A binder for this site on a DUF427 domain-containing protein from Alphaproteobacteria faces mixed chemistry. Hydrophobic side chains lie on strands beside loops rich in acidic and basic residues, and any polar group that loses its water on binding needs a new partner. All structures and outcomes here are computed, so each gain or loss in binding is a prediction rather than a measurement.

Target: MPMSILKIYPAQGTWVVRAGGSVIGESTRALELVQRDWPFVIYFPREDIAGAVLDPSPRKLECDDRGTGEFFHVSSPEGLIENAAYSITAPHDGAEQLKDYLAFDAGKVTVERV

Starting nanobody: QVQLVESGGGLVQPGGSLRLSCAASGFTFRNSNMNWVRQPPGKGLEWVSGISGKDGRTVYADSVEGRFTIIRDNDKKMVYLQMTSLKTEDTAVYYCAKDPMGFFTTGGSGYEHEGQGTQVTVSS

Numbering runs sequentially along each chain, not by an antibody scheme, and CDR1 to CDR3 are the nanobody's binding loops. Each trial modifies the incumbent, the best design so far, and is judged against it.

Trial 1 combines T28I in CDR1 with F104R and G110N in CDR3, and the modelled interface improves. I28 gives up threonine's side-chain hydrogen bond but keeps the backbone pairing with target G107. R104 still lies against target W38 and adds a hydrogen bond to the backbone of target R36, while N110 bonds to target R59 and E62. No single change can take the credit, and all three carry forward.

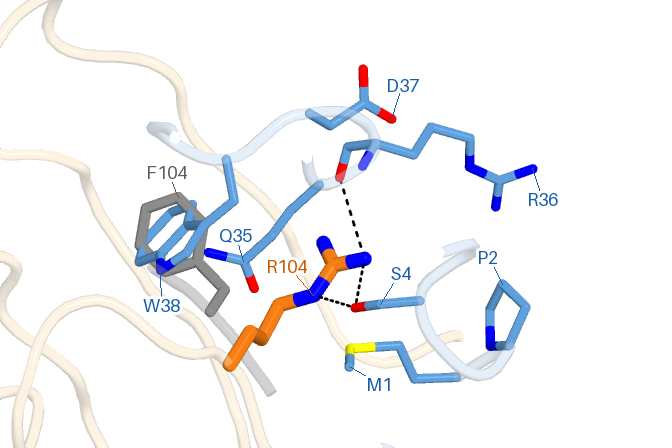
F104R is shown near target R36 and W38, with the old side chain gray, the new one orange and the target blue. Dashes in these pictures mark polar contacts in a single prediction; the text follows the consensus of the predictions, so the two can differ.

Trial 2, I28D, is predicted to be harmful. Aspartate keeps isoleucine's contacts with target G107, but hydrogen bonds vanish between binder N31 and target A106 and between binder G107 and target D64. A negative charge may be unwelcome beside the target loop that already carries D105.

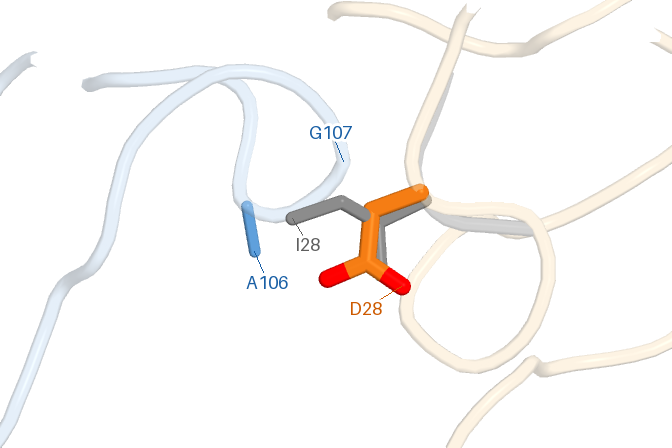
I28D is shown beside target A106 and G107.

In trial 3, R57F in CDR2 is predicted to be helpful. Arginine rests only against target D37, with no salt bridge, whereas phenylalanine reaches target W38 too. Aromatic packing plausibly offers more here than an unpaired charge. Binder R104 also gains a backbone bond to target Q35, although binder D99 loses its bond to W38. F57 joins the incumbent.

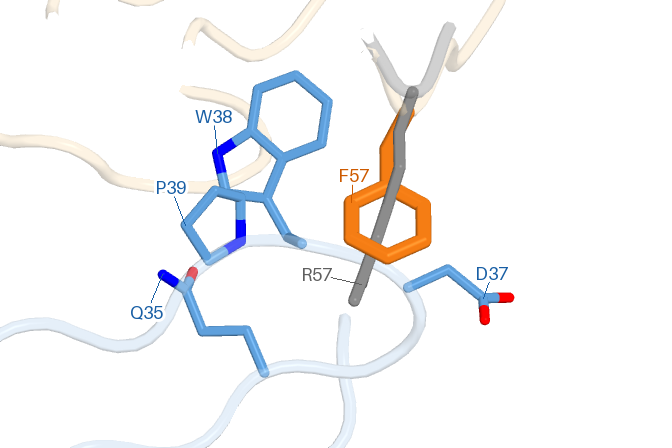
R57F is shown with target D37 and W38.

Trial 4 makes S52F, also in CDR2, and the modelled interface deteriorates sharply. Serine fits against target W38 and P39, but with phenylalanine the binder can no longer be placed reliably. The likely reason is too little room for a ring.

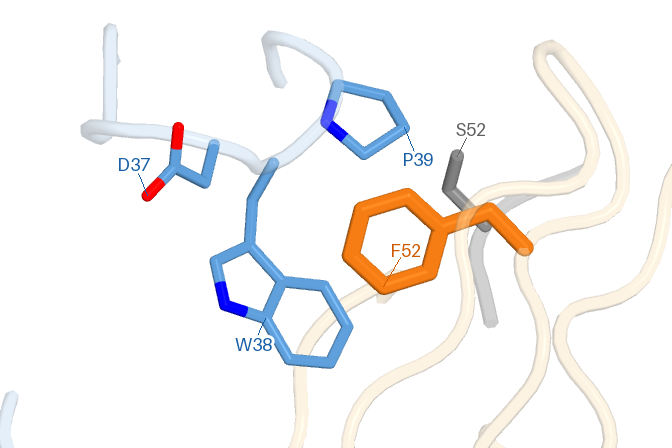
S52F is shown near target W38 and P39.

Trial 5, N31V in CDR1, is predicted to be harmful. Asparagine touches target A106 and hydrogen-bonds to its backbone, while valine merely grazes that loop. Its side chain has no polar group to replace the amide, which probably explains the loss.

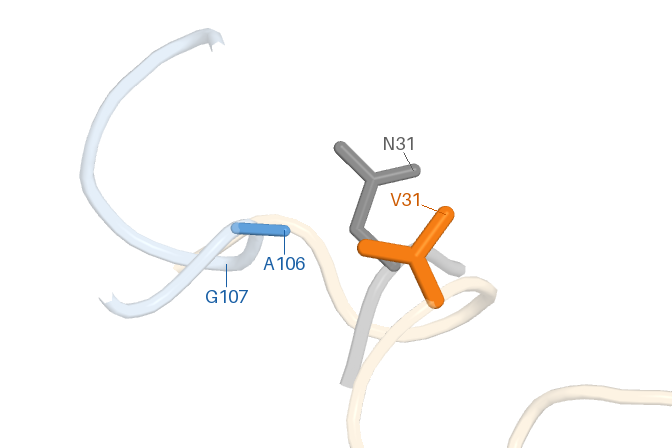
N31V is shown next to target A106 and G107.

With D99H in CDR3, trial 6, the modelled interface deteriorates greatly. Aspartate only brushes target D105 and histidine has no lasting contact, so direct contacts explain little. Binder N31 and F57 both lose packing, suggesting that D99 helps hold the binding loops in shape.

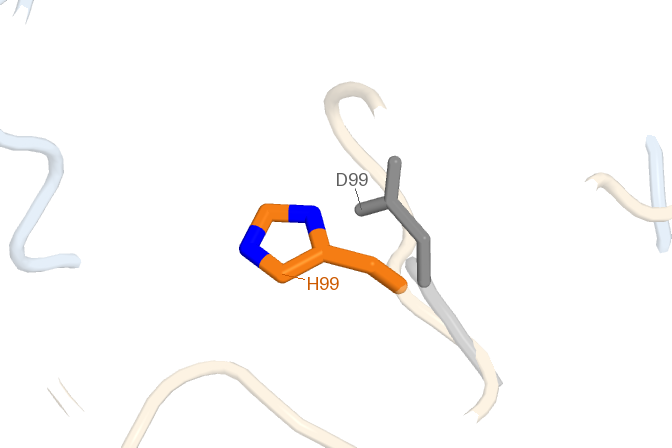
D99H is shown with no target residue near enough to draw.

Trial 7 introduces S109Y in CDR3, and the modelled interface improves. Serine scarcely reaches target E62, whereas tyrosine settles against target C63. Covering this fairly nonpolar strand residue apparently outweighs two hydrogen bonds lost at binder N110. Y109 is kept.

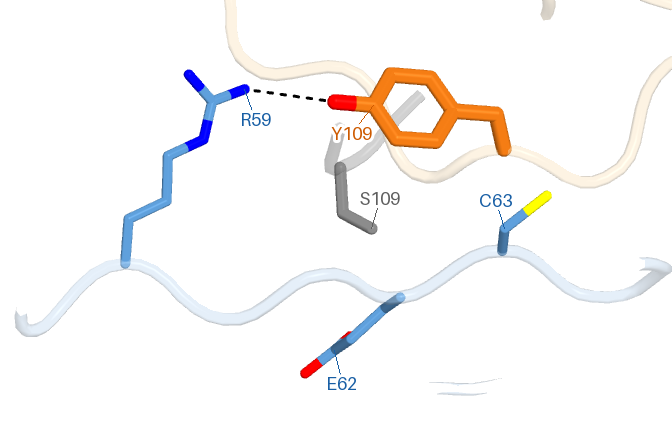
S109Y is shown near target E62 and C63, with the old binder laid onto the new pose.

Trial 8 joins G50Y and V59A, flanking CDR2, with N110S, and is predicted to be very harmful. Y50 gains packing against target W38, but binder positions 33, 52 and 59 all lose theirs. S110 exchanges backbone pairing with target E62 for other hydrogen bonds. One ring may be a poor substitute for several small contacts, though the three effects cannot be separated.

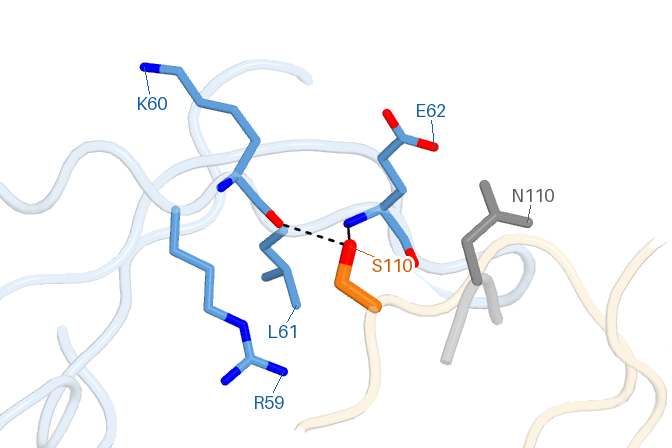
N110S is shown along target R59 to E62.

In trial 9, I28D, V59T and R104I make the modelled interface deteriorate markedly. T59 nearly loses hold of target W38. I104 keeps its contact there but cannot make arginine's side-chain bond to target R36, and binder N31 releases target A106. I28D is unfavorable alone, while the share of the other two is unknown.

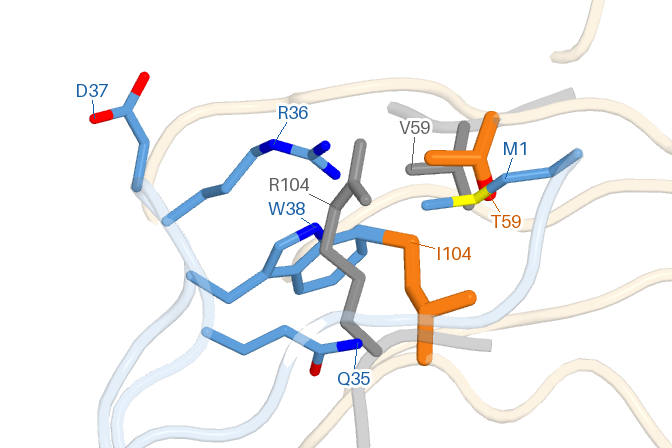
R104I and V59T are shown around target R36, D37 and W38.

Trial 10 alters CDR3 with P100M, M101F and F103L, a set predicted to be harmful. M100 reaches more target residues than proline does, but F101 loses target F71. Where F103 contacts target L33, C63, R66 and Y86, leucine retains only R66. Since every replacement is hydrophobic, shape seems to matter on these strands as well as nonpolar character.

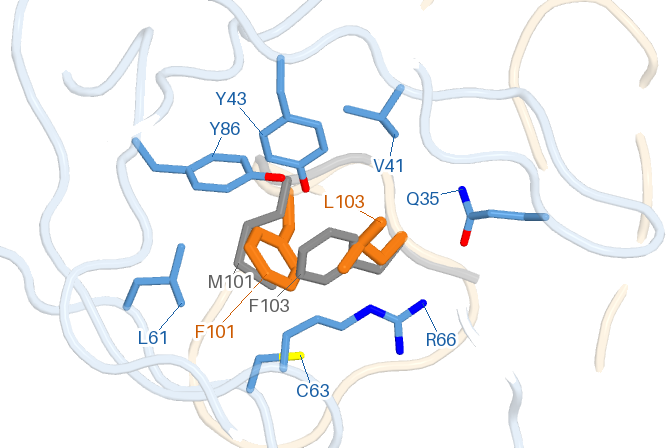
F103L and M101F are shown among target L61, C63, R66 and Y86.

Trial 11 brings together S52G and the CDR3 changes K98Q and G102T, and is predicted to be severely harmful. No dependable binding arrangement emerges. In the incumbent, S52 touches target W38 and P39, K98 forms a salt bridge with target D105, and the G102 backbone bonds to target Q35 and W38. Lost packing, lost charge and crowding could each contribute.

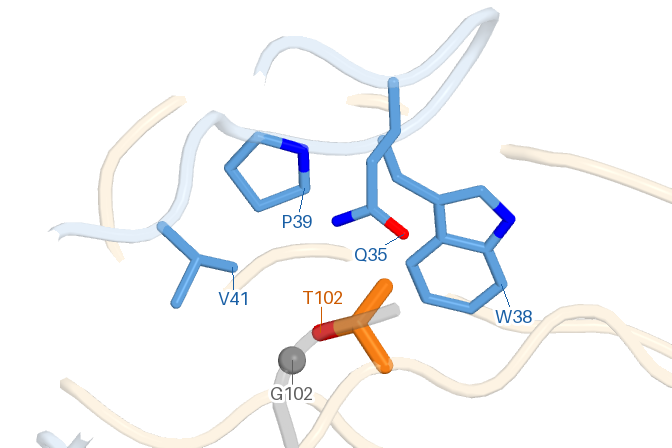
G102T is shown near target Q35, W38 and P39.

The changes in trial 12 are S52T, Y109V and E112T, and the modelled interface deteriorates badly. T52 keeps serine's partners, but V109 contacts target E62 instead of C63. Near the end of CDR3, T112 offers target R59 a neutral hydrogen bond in place of glutamate's salt bridge. Those two losses are plausible causes, but neither is tested alone.

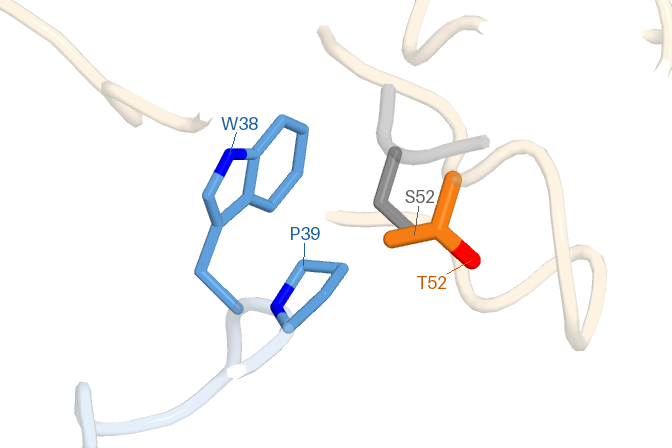
S52T is shown beside target W38 and P39.

Trial 13 makes one change in each loop, F27E, I51V and M101L, and is predicted to be very harmful. L101 preserves methionine's contacts, and position 51 stays marginal. E27 loses phenylalanine's faint touch on target G107, while binder I28 and N31 lose their hydrogen bonds to that target loop. Perhaps F27 supports CDR1 from within, a job that a carboxylate would do poorly.

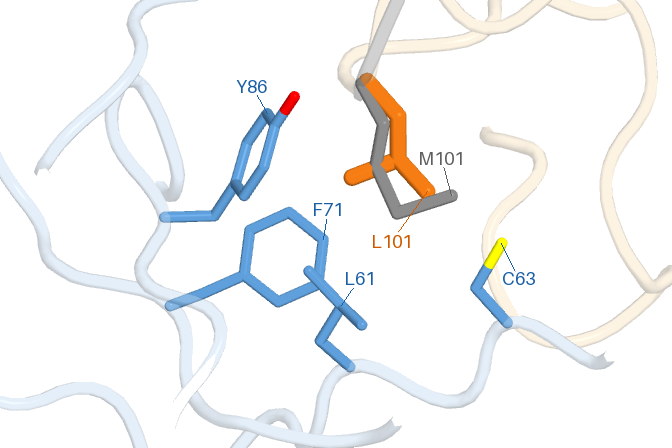
M101L is shown with target L61, F71 and Y86.

Under G102Y, trial 14, the modelled interface deteriorates steeply. Tyrosine finds new packing on target P39, V41 and A106, but the binder shifts and glycine's backbone bond to target W38 disappears. Binder R104 also loses contacts with target Q35 and W38. Glycine probably allows a close backbone approach that a bulky side chain prevents.

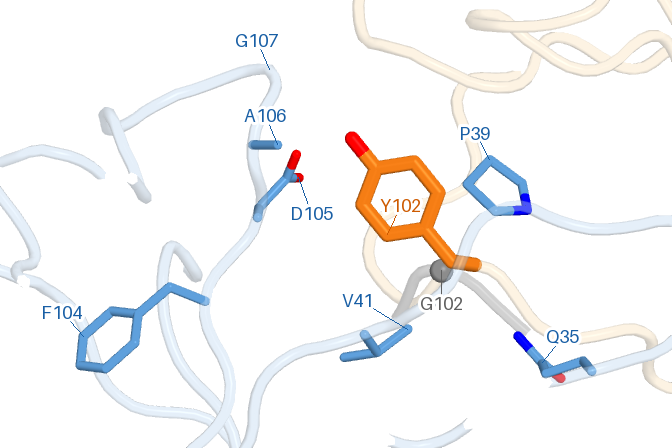
G102Y is shown among target Q35, P39, V41 and A106.

Trial 15, with F57R, G102D and N110D, is predicted to be strongly harmful. The binder's placement becomes too uncertain to assign contacts. F57R undoes an earlier gain, G102D puts a charge where the backbone meets target Q35 and W38, and N110D sets an acid by target E62. Any of these could be responsible.

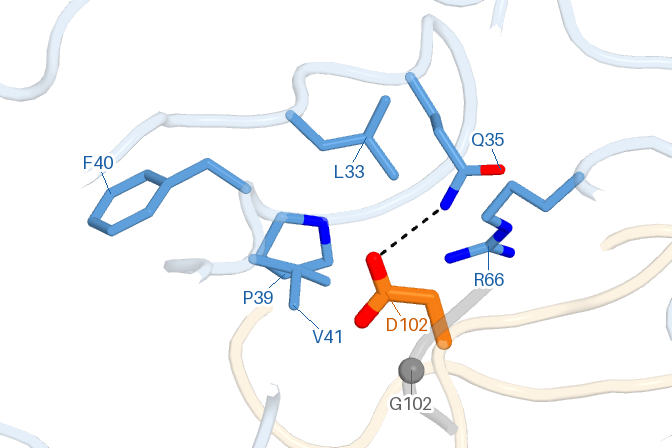
G102D is shown near target Q35, P39 and V41.

Trial 16 changes CDR2 through G53E, F57E and T58Y, and the modelled interface deteriorates. E53 gains packing on target P39, E57 still touches target D37 and W38, and position 58 remains peripheral. The contacts alone do not explain the result, though two new carboxylates near target D37 may be repelled.

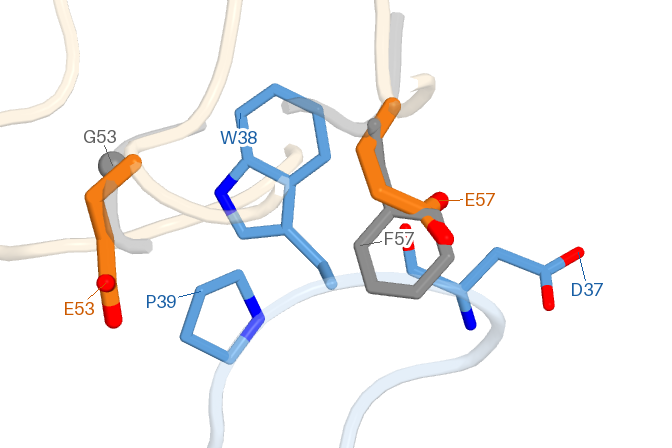
F57E and G53E are shown with target D37, W38 and P39.

The best design overall is the incumbent from trial 7, carrying T28I, R57F, F104R, S109Y and G110N. Its interface is modelled with confidence and is predicted to be far better than the starting one.

Final nanobody: QVQLVESGGGLVQPGGSLRLSCAASGFIFRNSNMNWVRQPPGKGLEWVSGISGKDGFTVYADSVEGRFTIIRDNDKKMVYLQMTSLKTEDTAVYYCAKDPMGFRTTGGYNYEHEGQGTQVTVSS

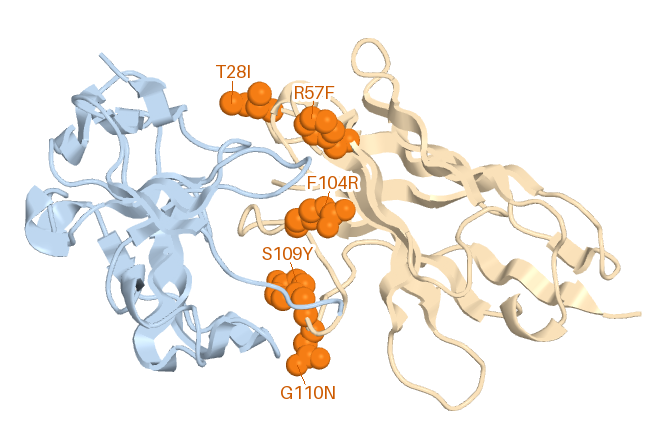
The final complex is shown with the target pale blue, the binder pale orange and the side chains that differ from the start as orange spheres.

The predictions favor a binder that surrounds target W38, using an aromatic ring at binder position 57, a small serine at 52, and N33, V59 and R104 alongside. Binder G102 lets the CDR3 backbone bond to that same target loop. The target's strands are best covered by binder P100, M101 and the rings of F103 and Y109. Binder K98 and E112 supply opposite charges for target D105 and R59, while binder I28, N31 and N110 hydrogen-bond to the target backbone. Among the gains, only F57 and Y109 are supported by single changes.

The predictions disfavor bulk at binder positions 52 and 102, an acid at 28, loss of the amide at 31 and, less certainly, added acids in CDR2. They also favor keeping binder D99 and perhaps F27, which hardly meet the target but may shape the loops that do.